Fitting a helical minibinder to a DUF3718 protein

A binder for this site has to cover a set of β-strands where tryptophan and aliphatic side chains lie beside glutamine, threonine and aspartate. Burying the nonpolar groups is generally favorable, while taking water away from their polar neighbors has a cost. The target is a DUF3718 domain-containing protein from Alphaproteobacteria, and the binder has 76 residues. Every structure here is modeled, and every verdict on binding is a prediction drawn from the modeled interface, not a measurement.

Target sequence: MRTFVAIAVAATAAVMTAAPSYAAGWEIRGLLNSTSTADCISRAYRILNNYSRVYSVGELQRGSIGVYAYQTDHPERDVTIQCTAVDTGGQALLIVHDTRNDTDIAATAERIVQYWDANAGK

Starting binder: SPSIEEQAETLVEILKQFPPFVHGKIIEVFVKLMKDKKEAKELVKEIARKDPEIRKALKKYFKKKGSPLLKVVEEA

Predicted starting complex, target first:
Amino acid sequence: MRTFVAIAVAATAAVMTAAPSYAAGWEIRGLLNSTSTADCISRAYRILNNYSRVYSVGELQRGSIGVYAYQTDHPERDVTIQCTAVDTGGQALLIVHDTRNDTDIAATAERIVQYWDANAGK
Amino acid sequence: SPSIEEQAETLVEILKQFPPFVHGKIIEVFVKLMKDKKEAKELVKEIARKDPEIRKALKKYFKKKGSPLLKVVEEA
Repeated sequence: MRTFVAIAVAATAAVMTAAPSYAAGWEIRGLLNSTSTADCISRAYRILNNYSRVYSVGELQRGSIGVYAYQTDHPERDVTIQCTAVDTGGQALLIVHDTRNDTDIAATAERIVQYWDANAGK
Repeated sequence: SPSIEEQAETLVEILKQFPPFVHGKIIEVFVKLMKDKKEAKELVKEIARKDPEIRKALKKYFKKKGSPLLKVVEEA
């Protein structure tokens, strides 16, 4: 089950949705909020860099509004963590896309949520 | 394989799980990650046609950003 994280609701943002099973390969999760967008981007880069030491990541790019991890776990699967300024800090959204009809896309999302929640590499 | 209309139905249901102020960013990412730019624009139009509240949120976001996707939503 996925919980909406609109603003400042950090703890419930980690609740996974059980409902969406994708034929087109989109997975979207709310992540626990960060203290700012700068912290959100820094944390996103760090945890995805740490993910890449254990799993396959083709390219990791830091952008001004988030971080992209292209070709994550498979050449057709791309990951991004997008950061949005909110009154109480930085809201983080995890988006995973795969062009295949592959049910393990949720597993990629769940592992990345675990890396985020553990603040991996800090 | 899912048609544009079927994909839009699924994405509308996913977007409704999130508050309106993030809808524009999610759609912006969709367009960025989809390889076929024409197909991506058609998906955005179909989403906007299916849900008026999402359409309103997208217009607000893309107008604030000065995004060319504003015209895509308005054409829906």

At the start, binder Leu11 and Ile14 in helix 1, Phe18 in the following loop, and one face of helix 2 lie against strands carrying target Trp26, Ile28, Gln82, Leu93 and Ile95. Each trial makes one or more swaps in the baseline, the best design so far, and is compared with it.

Trial 1. V22E scores about level with the baseline. In helix 2, binder Val22 rests on target Leu93, whereas the glutamate lies against target Thr84. The binder shifts, its Gln7 gaining a hydrogen bond to target Trp26 while its Phe18 leaves target Ile28. Gains and losses may cancel, and valine stays.

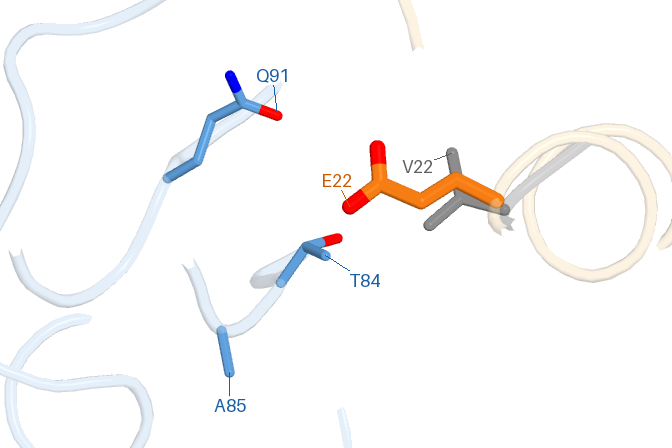
V22E near target Thr84, Ala85 and Gln91, with the old binder laid onto the new pose, the old side chain gray, the new one orange and target residues blue. Here and below, any dashes link polar atoms that lie close in one sampled model; the text follows the consensus of the predictions, so the two can differ.

Trial 2. K25T scores above the baseline. Binder Lys25, in helix 2, touches target Gln82 and hydrogen-bonds to target Thr84 and the Cys83 backbone. Threonine keeps only the Gln82 contact, but the pose adjusts so that binder Val29 reaches target Thr80 and binder Leu33 reaches target Asp78. A shorter side chain may let the helix settle better. K25T is carried forward.

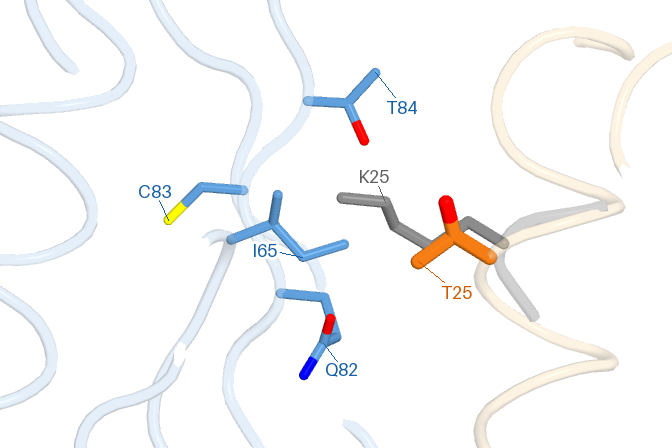
K25T beside target Ile65, Gln82, Cys83 and Thr84.

Trial 3. With L11I, predicted affinity is lower. Binder Leu11 leans from helix 1 onto target Trp26, while isoleucine finds no stable partner. Moving the branch closer to the backbone seems to spoil the fit to the indole ring in this pose, and the swap is dropped.

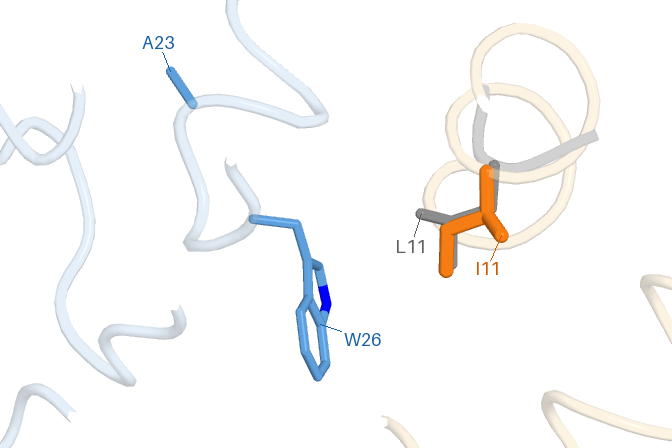
L11I with target Ala23 and Trp26.

Trial 4. I26W/V29N scores far below the baseline. In helix 2, binder Ile26 had covered target Leu93, and binder Val29 had met target Thr80, Gln82 and Ile95. The variant cannot be placed reliably. Tryptophan's bulk or asparagine's polarity could be responsible, but the pair does not separate them.

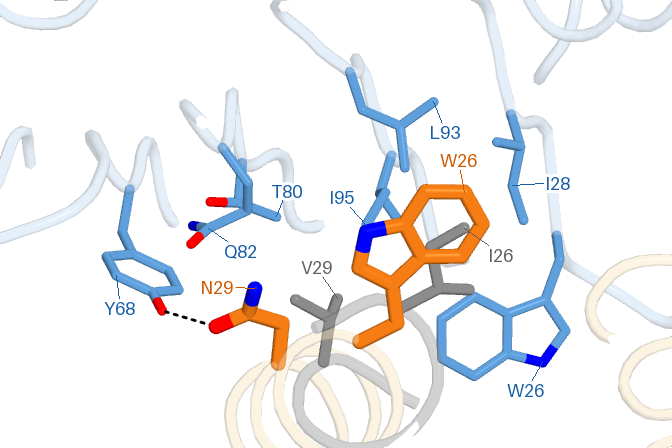
I26W/V29N among target Trp26, Thr80, Gln82, Leu93 and Ile95.

Trial 5. I14V leaves predicted affinity essentially unchanged. Binder Ile14, in helix 1, contacts target Ala19 and Ile28; valine only grazes target Ser21 and Ile28 in a shifted pose. The missing carbon appears to matter little, and the baseline keeps isoleucine.

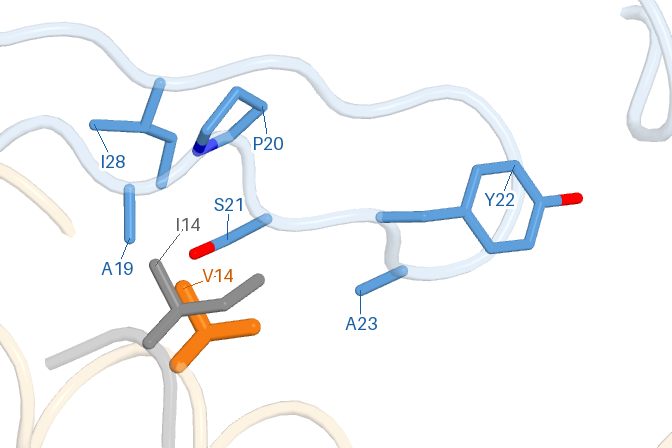
I14V near target Ala19, Ser21 and Ile28.

Trial 6. For V29A/L33F, predicted affinity is far lower. Binder Leu33, at the end of helix 2, had fitted among target Trp26, Tyr68, Asp78 and His97, one turn beyond binder Val29. Shrinking one side chain while enlarging the other leaves no dependable pose, so the contacts cannot show which swap does the harm.

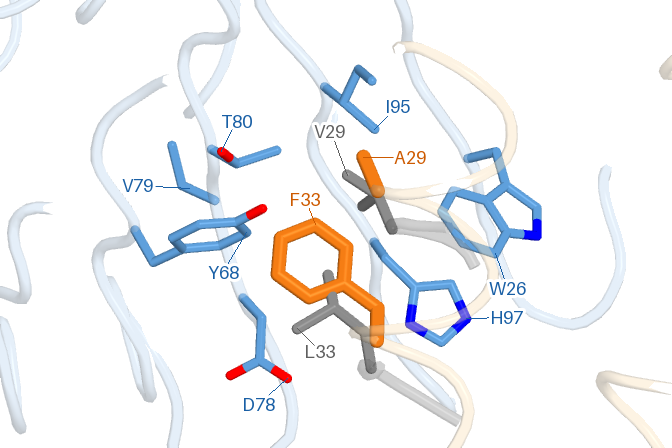
V29A/L33F with target Trp26, Tyr68, Asp78, Thr80, Ile95 and His97.

Trial 7. F18V scores below the baseline. The ring of binder Phe18 extends from its loop to target Ile28 and Leu93, and valine holds neither, probably for lack of reach. The shifted pose adds a salt bridge from binder Lys35 to target Asp78, but binder Thr25 comes away from target Gln82.

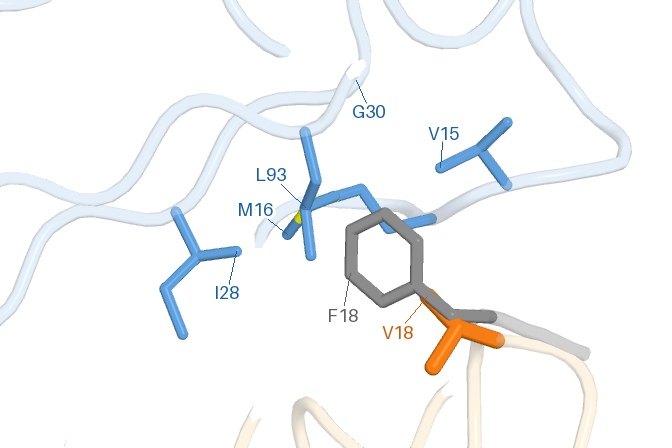
F18V near target Ile28, Gly30 and Leu93.

Trial 8. V29A on its own lowers predicted affinity. Alanine retains target Gln82 but gives up target Thr80 and Ile95, and binder Leu33 slips off target Asp78 and His97. Valine seems to support helix 2 in this baseline. The loss is milder than in trial 6, suggesting that L33F adds damage there.

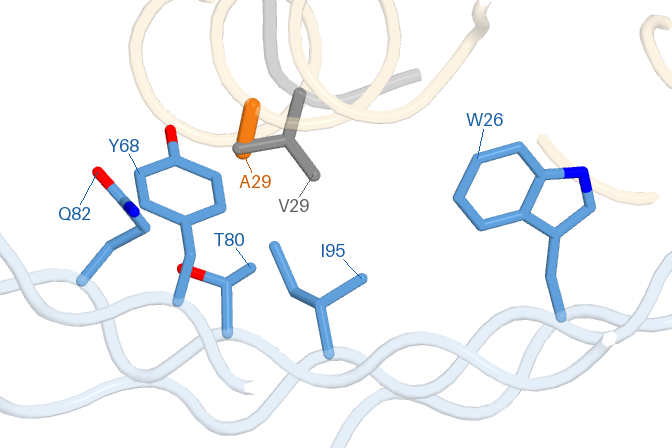
V29A facing target Thr80, Gln82 and Ile95.

Trial 9. K32L scores far below the baseline. Binder Lys32, in helix 2, lies against target Tyr68, and with leucine the model finds no trustworthy placement. Lysine can offer an aromatic ring both a flexible hydrocarbon chain and a positive charge, a combination that leucine may be unable to replace.

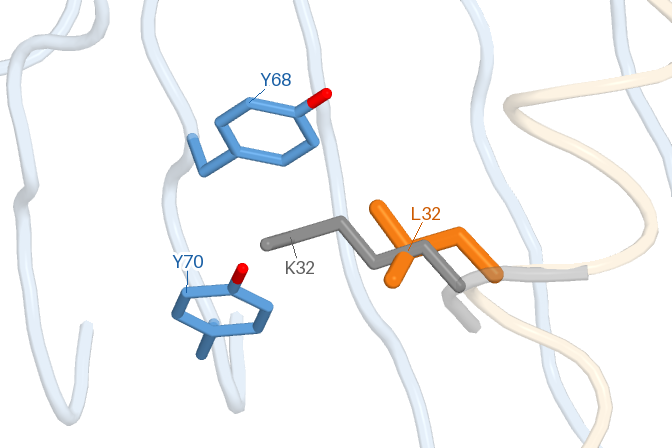
K32L beside target Tyr68 and Tyr70.

Trial 10. Q17F gives far lower predicted affinity. Binder Gln17, in helix 1, has no lasting contact with the target, yet phenylalanine leaves the whole pose uncertain. The contacts do not explain this result.

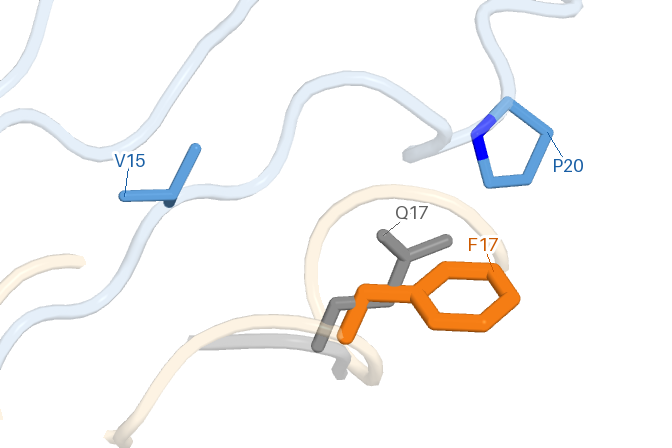
Q17F near target Val15 and Pro20.

Trial 11. With K32G, the design scores far below the baseline. Glycine removes the binder side chain that meets target Tyr68, and no reliable pose remains. It may also loosen helix 2, but helix-friendly leucine fails here too, which points to something lysine itself supplies.

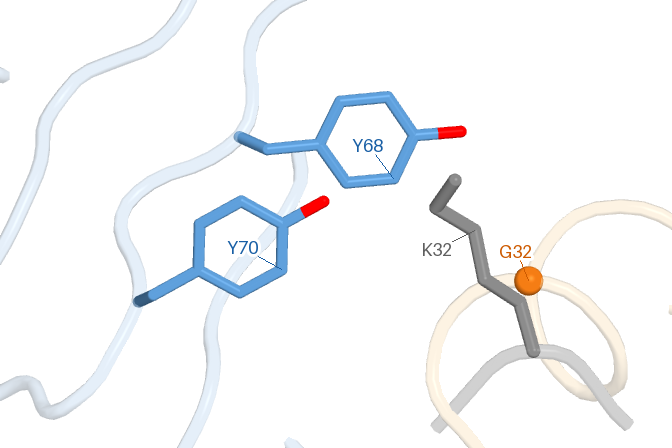
K32G with target Tyr68 and Tyr70.

Trial 12. P2Y/K35H has lower predicted affinity. Both swaps are in binder loops. Tyrosine trades proline's contact with target Tyr22 for target Ala24 and Asn101, with a backbone hydrogen bond to the latter. Histidine loses lysine's salt bridge to target Glu76 and its contact with target Thr99. The pose also moves, and neither swap can be blamed alone.

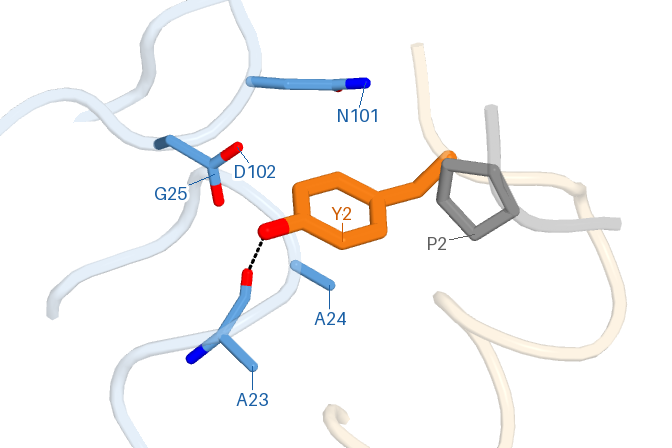
P2Y near target Ala24 and Asn101, with the old binder laid onto the new pose.

Trial 13. F18A scores below the baseline. Like valine, alanine in this binder loop loses hold of target Ile28 and Leu93. The binder shifts and gains polar contacts with target Trp26 and Asp78, but these apparently cannot make up for the nonpolar surface that the ring covers.

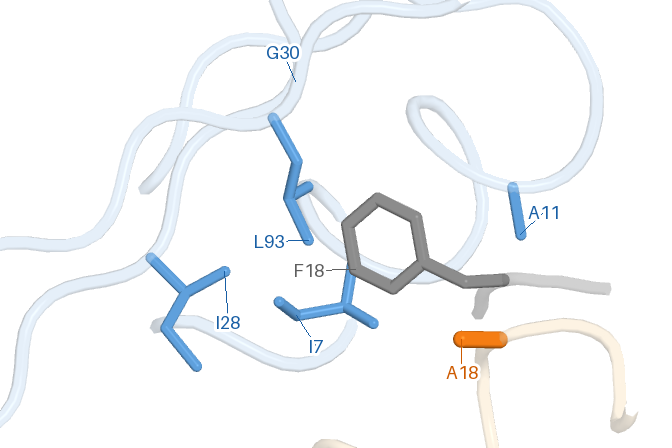
F18A near target Ile28, Gly30 and Leu93.

Trial 14. L11I/F30A scores far above the baseline. Binder Phe30, in helix 2, had touched target Trp26 and Ile28; alanine keeps only Trp26. In the new pose, binder Ile11 also meets that tryptophan, binder Gln7 hydrogen-bonds to it, and binder Pro2 reaches target Ala24 and Asn101. Meanwhile helix 2 gives up contacts with target Thr80 and Thr84. Since L11I alone is unfavorable, removing the phenyl ring likely makes room for a better fit around target Trp26. F30A is not tried alone, so whether isoleucine now helps is unknown. Both swaps are carried forward.

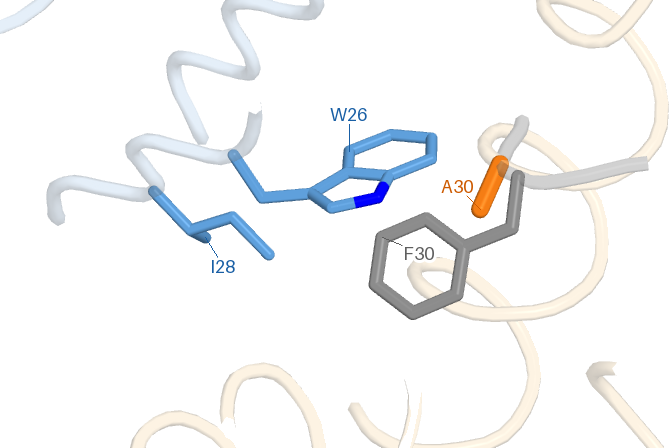
F30A beside target Trp26 and Ile28.

Trial 15. With F18Q, predicted affinity is lower. Binder Phe18 now spans target Ile28, Arg29, Gly30 and Leu93, whereas glutamine merely brushes Leu93. Together with valine and alanine, this suggests that the loop needs a broad nonpolar face as well as length.

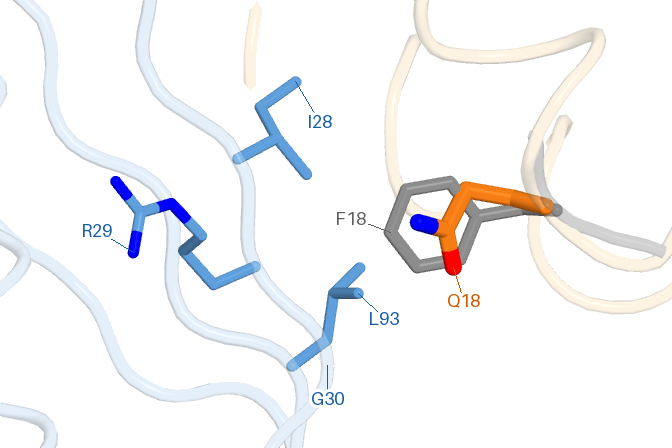
F18Q with target Ile28, Arg29, Gly30 and Leu93.

Trial 16. V29G gives far higher predicted affinity. Binder Val29 had pressed on target Gln82 and Ile95, which glycine only skims. On either side, binder Thr25 gains target Gln82 and Leu93, and binder Leu33 exchanges target Tyr68 for Asp78. Glycine usually destabilizes a helix, but here it may let helix 2 lie closer to the strands. Alanine's loss in trial 8 comes with binder Leu11 and Phe30 still present, so the value of a small residue may depend on its surroundings. V29G joins the baseline.

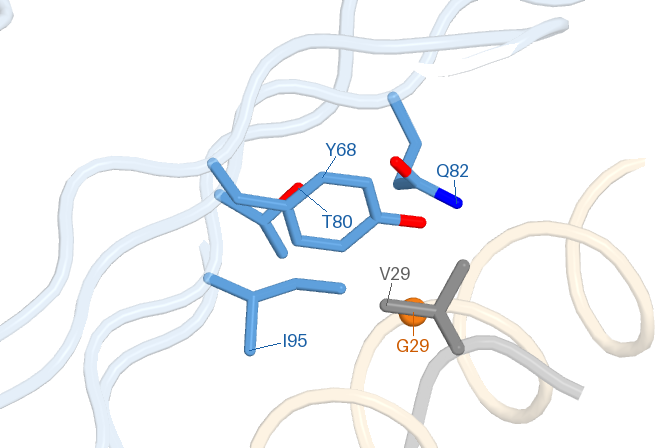
V29G facing target Tyr68, Thr80, Gln82 and Ile95.

Trial 17. P2H scores about the same as the baseline. Near the binder's N-terminus, histidine touches target Ala24 and Asn101 just as proline does. Binder Ser1 adds a backbone hydrogen bond to target Asn101 without evident benefit, and proline stays.

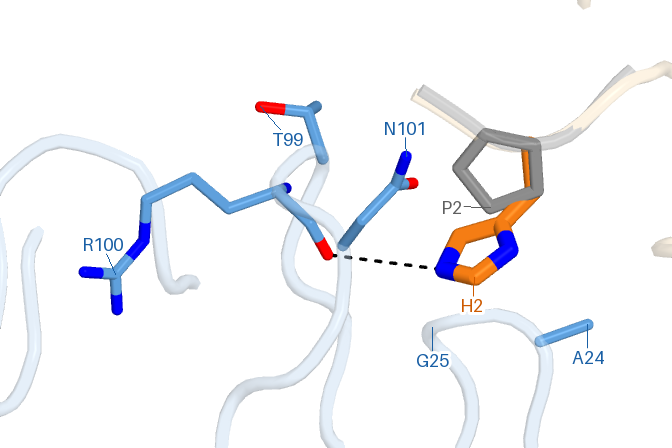
P2H near target Ala24, Thr99 and Asn101.

Trial 18. For T25Y, predicted affinity is lower. Tyrosine keeps threonine's contacts with target Gln82 and Leu93, adds target Cys83 and Thr84, and hydrogen-bonds to the backbone of both. However, binder Ile26 loses target Ile95 and binder Leu33 loses target His97. Like the original lysine, a long side chain may win local hydrogen bonds at the expense of the rest of helix 2.

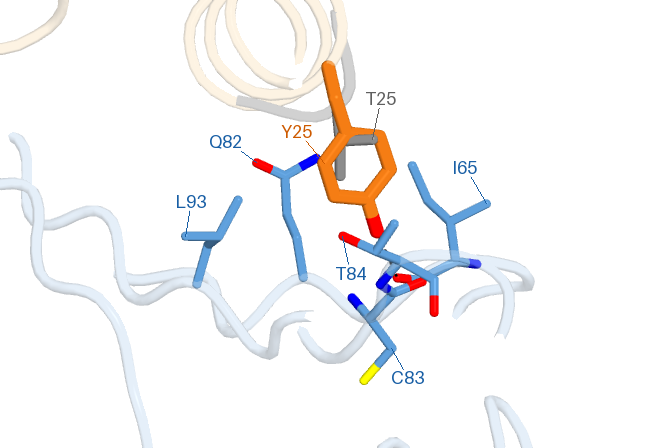
T25Y among target Gln82, Cys83, Thr84 and Leu93.

Trial 19. I26F scores below the baseline. Phenylalanine meets target Ile28, Leu93 and Ile95, as binder Ile26 does, but neighboring binder Thr25 moves from target Gln82 and Leu93 to target Ile65 and Thr84. The ring may be too bulky for this close approach, and isoleucine is retained.

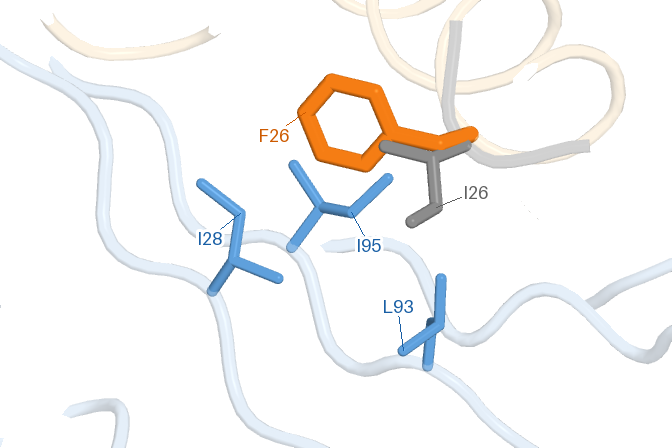
I26F against target Ile28, Leu93 and Ile95.

The best design carries L11I/K25T/V29G/F30A. Its predicted affinity is far higher than that of the starting binder, and its interface is modeled with confidence.

Final binder: SPSIEEQAETIVEILKQFPPFVHGTIIEGAVKLMKDKKEAKELVKEIARKDPEIRKALKKYFKKKGSPLLKVVEEA

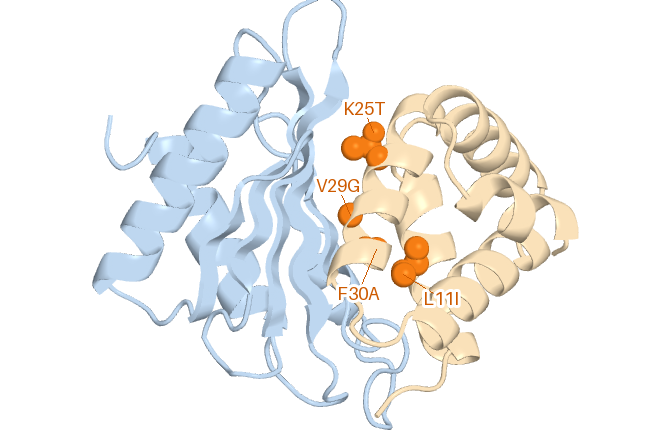
The whole final complex, with the target pale blue, the binder pale orange and the side chains that differ from the start shown as orange spheres.

The predictions favor nonpolar cover for target Trp26, Ile28, Leu93 and Ile95. Binder Ile11, Ala30 and Met34 surround the tryptophan, and binder Gln7 supplies a hydrogen bond to it. Binder position 18 does best with an aromatic ring reaching from the loop, and position 26 with an aliphatic side chain. At the far end of helix 2, the models favor keeping binder Lys32 against target Tyr68 and binder Leu33 against target Asp78, Thr80, Ile95 and His97.

Where helix 2 crosses the strands, the predictions favor small binder residues in combination: threonine at 25, alanine at 30 alongside isoleucine at 11, and, with those in place, glycine at 29. They disfavor long side chains at 25 even when these add hydrogen bonds, phenylalanine at 17 or 26 and probably at 33, small or polar residues at 18, and leucine or glycine in place of the lysine at 32.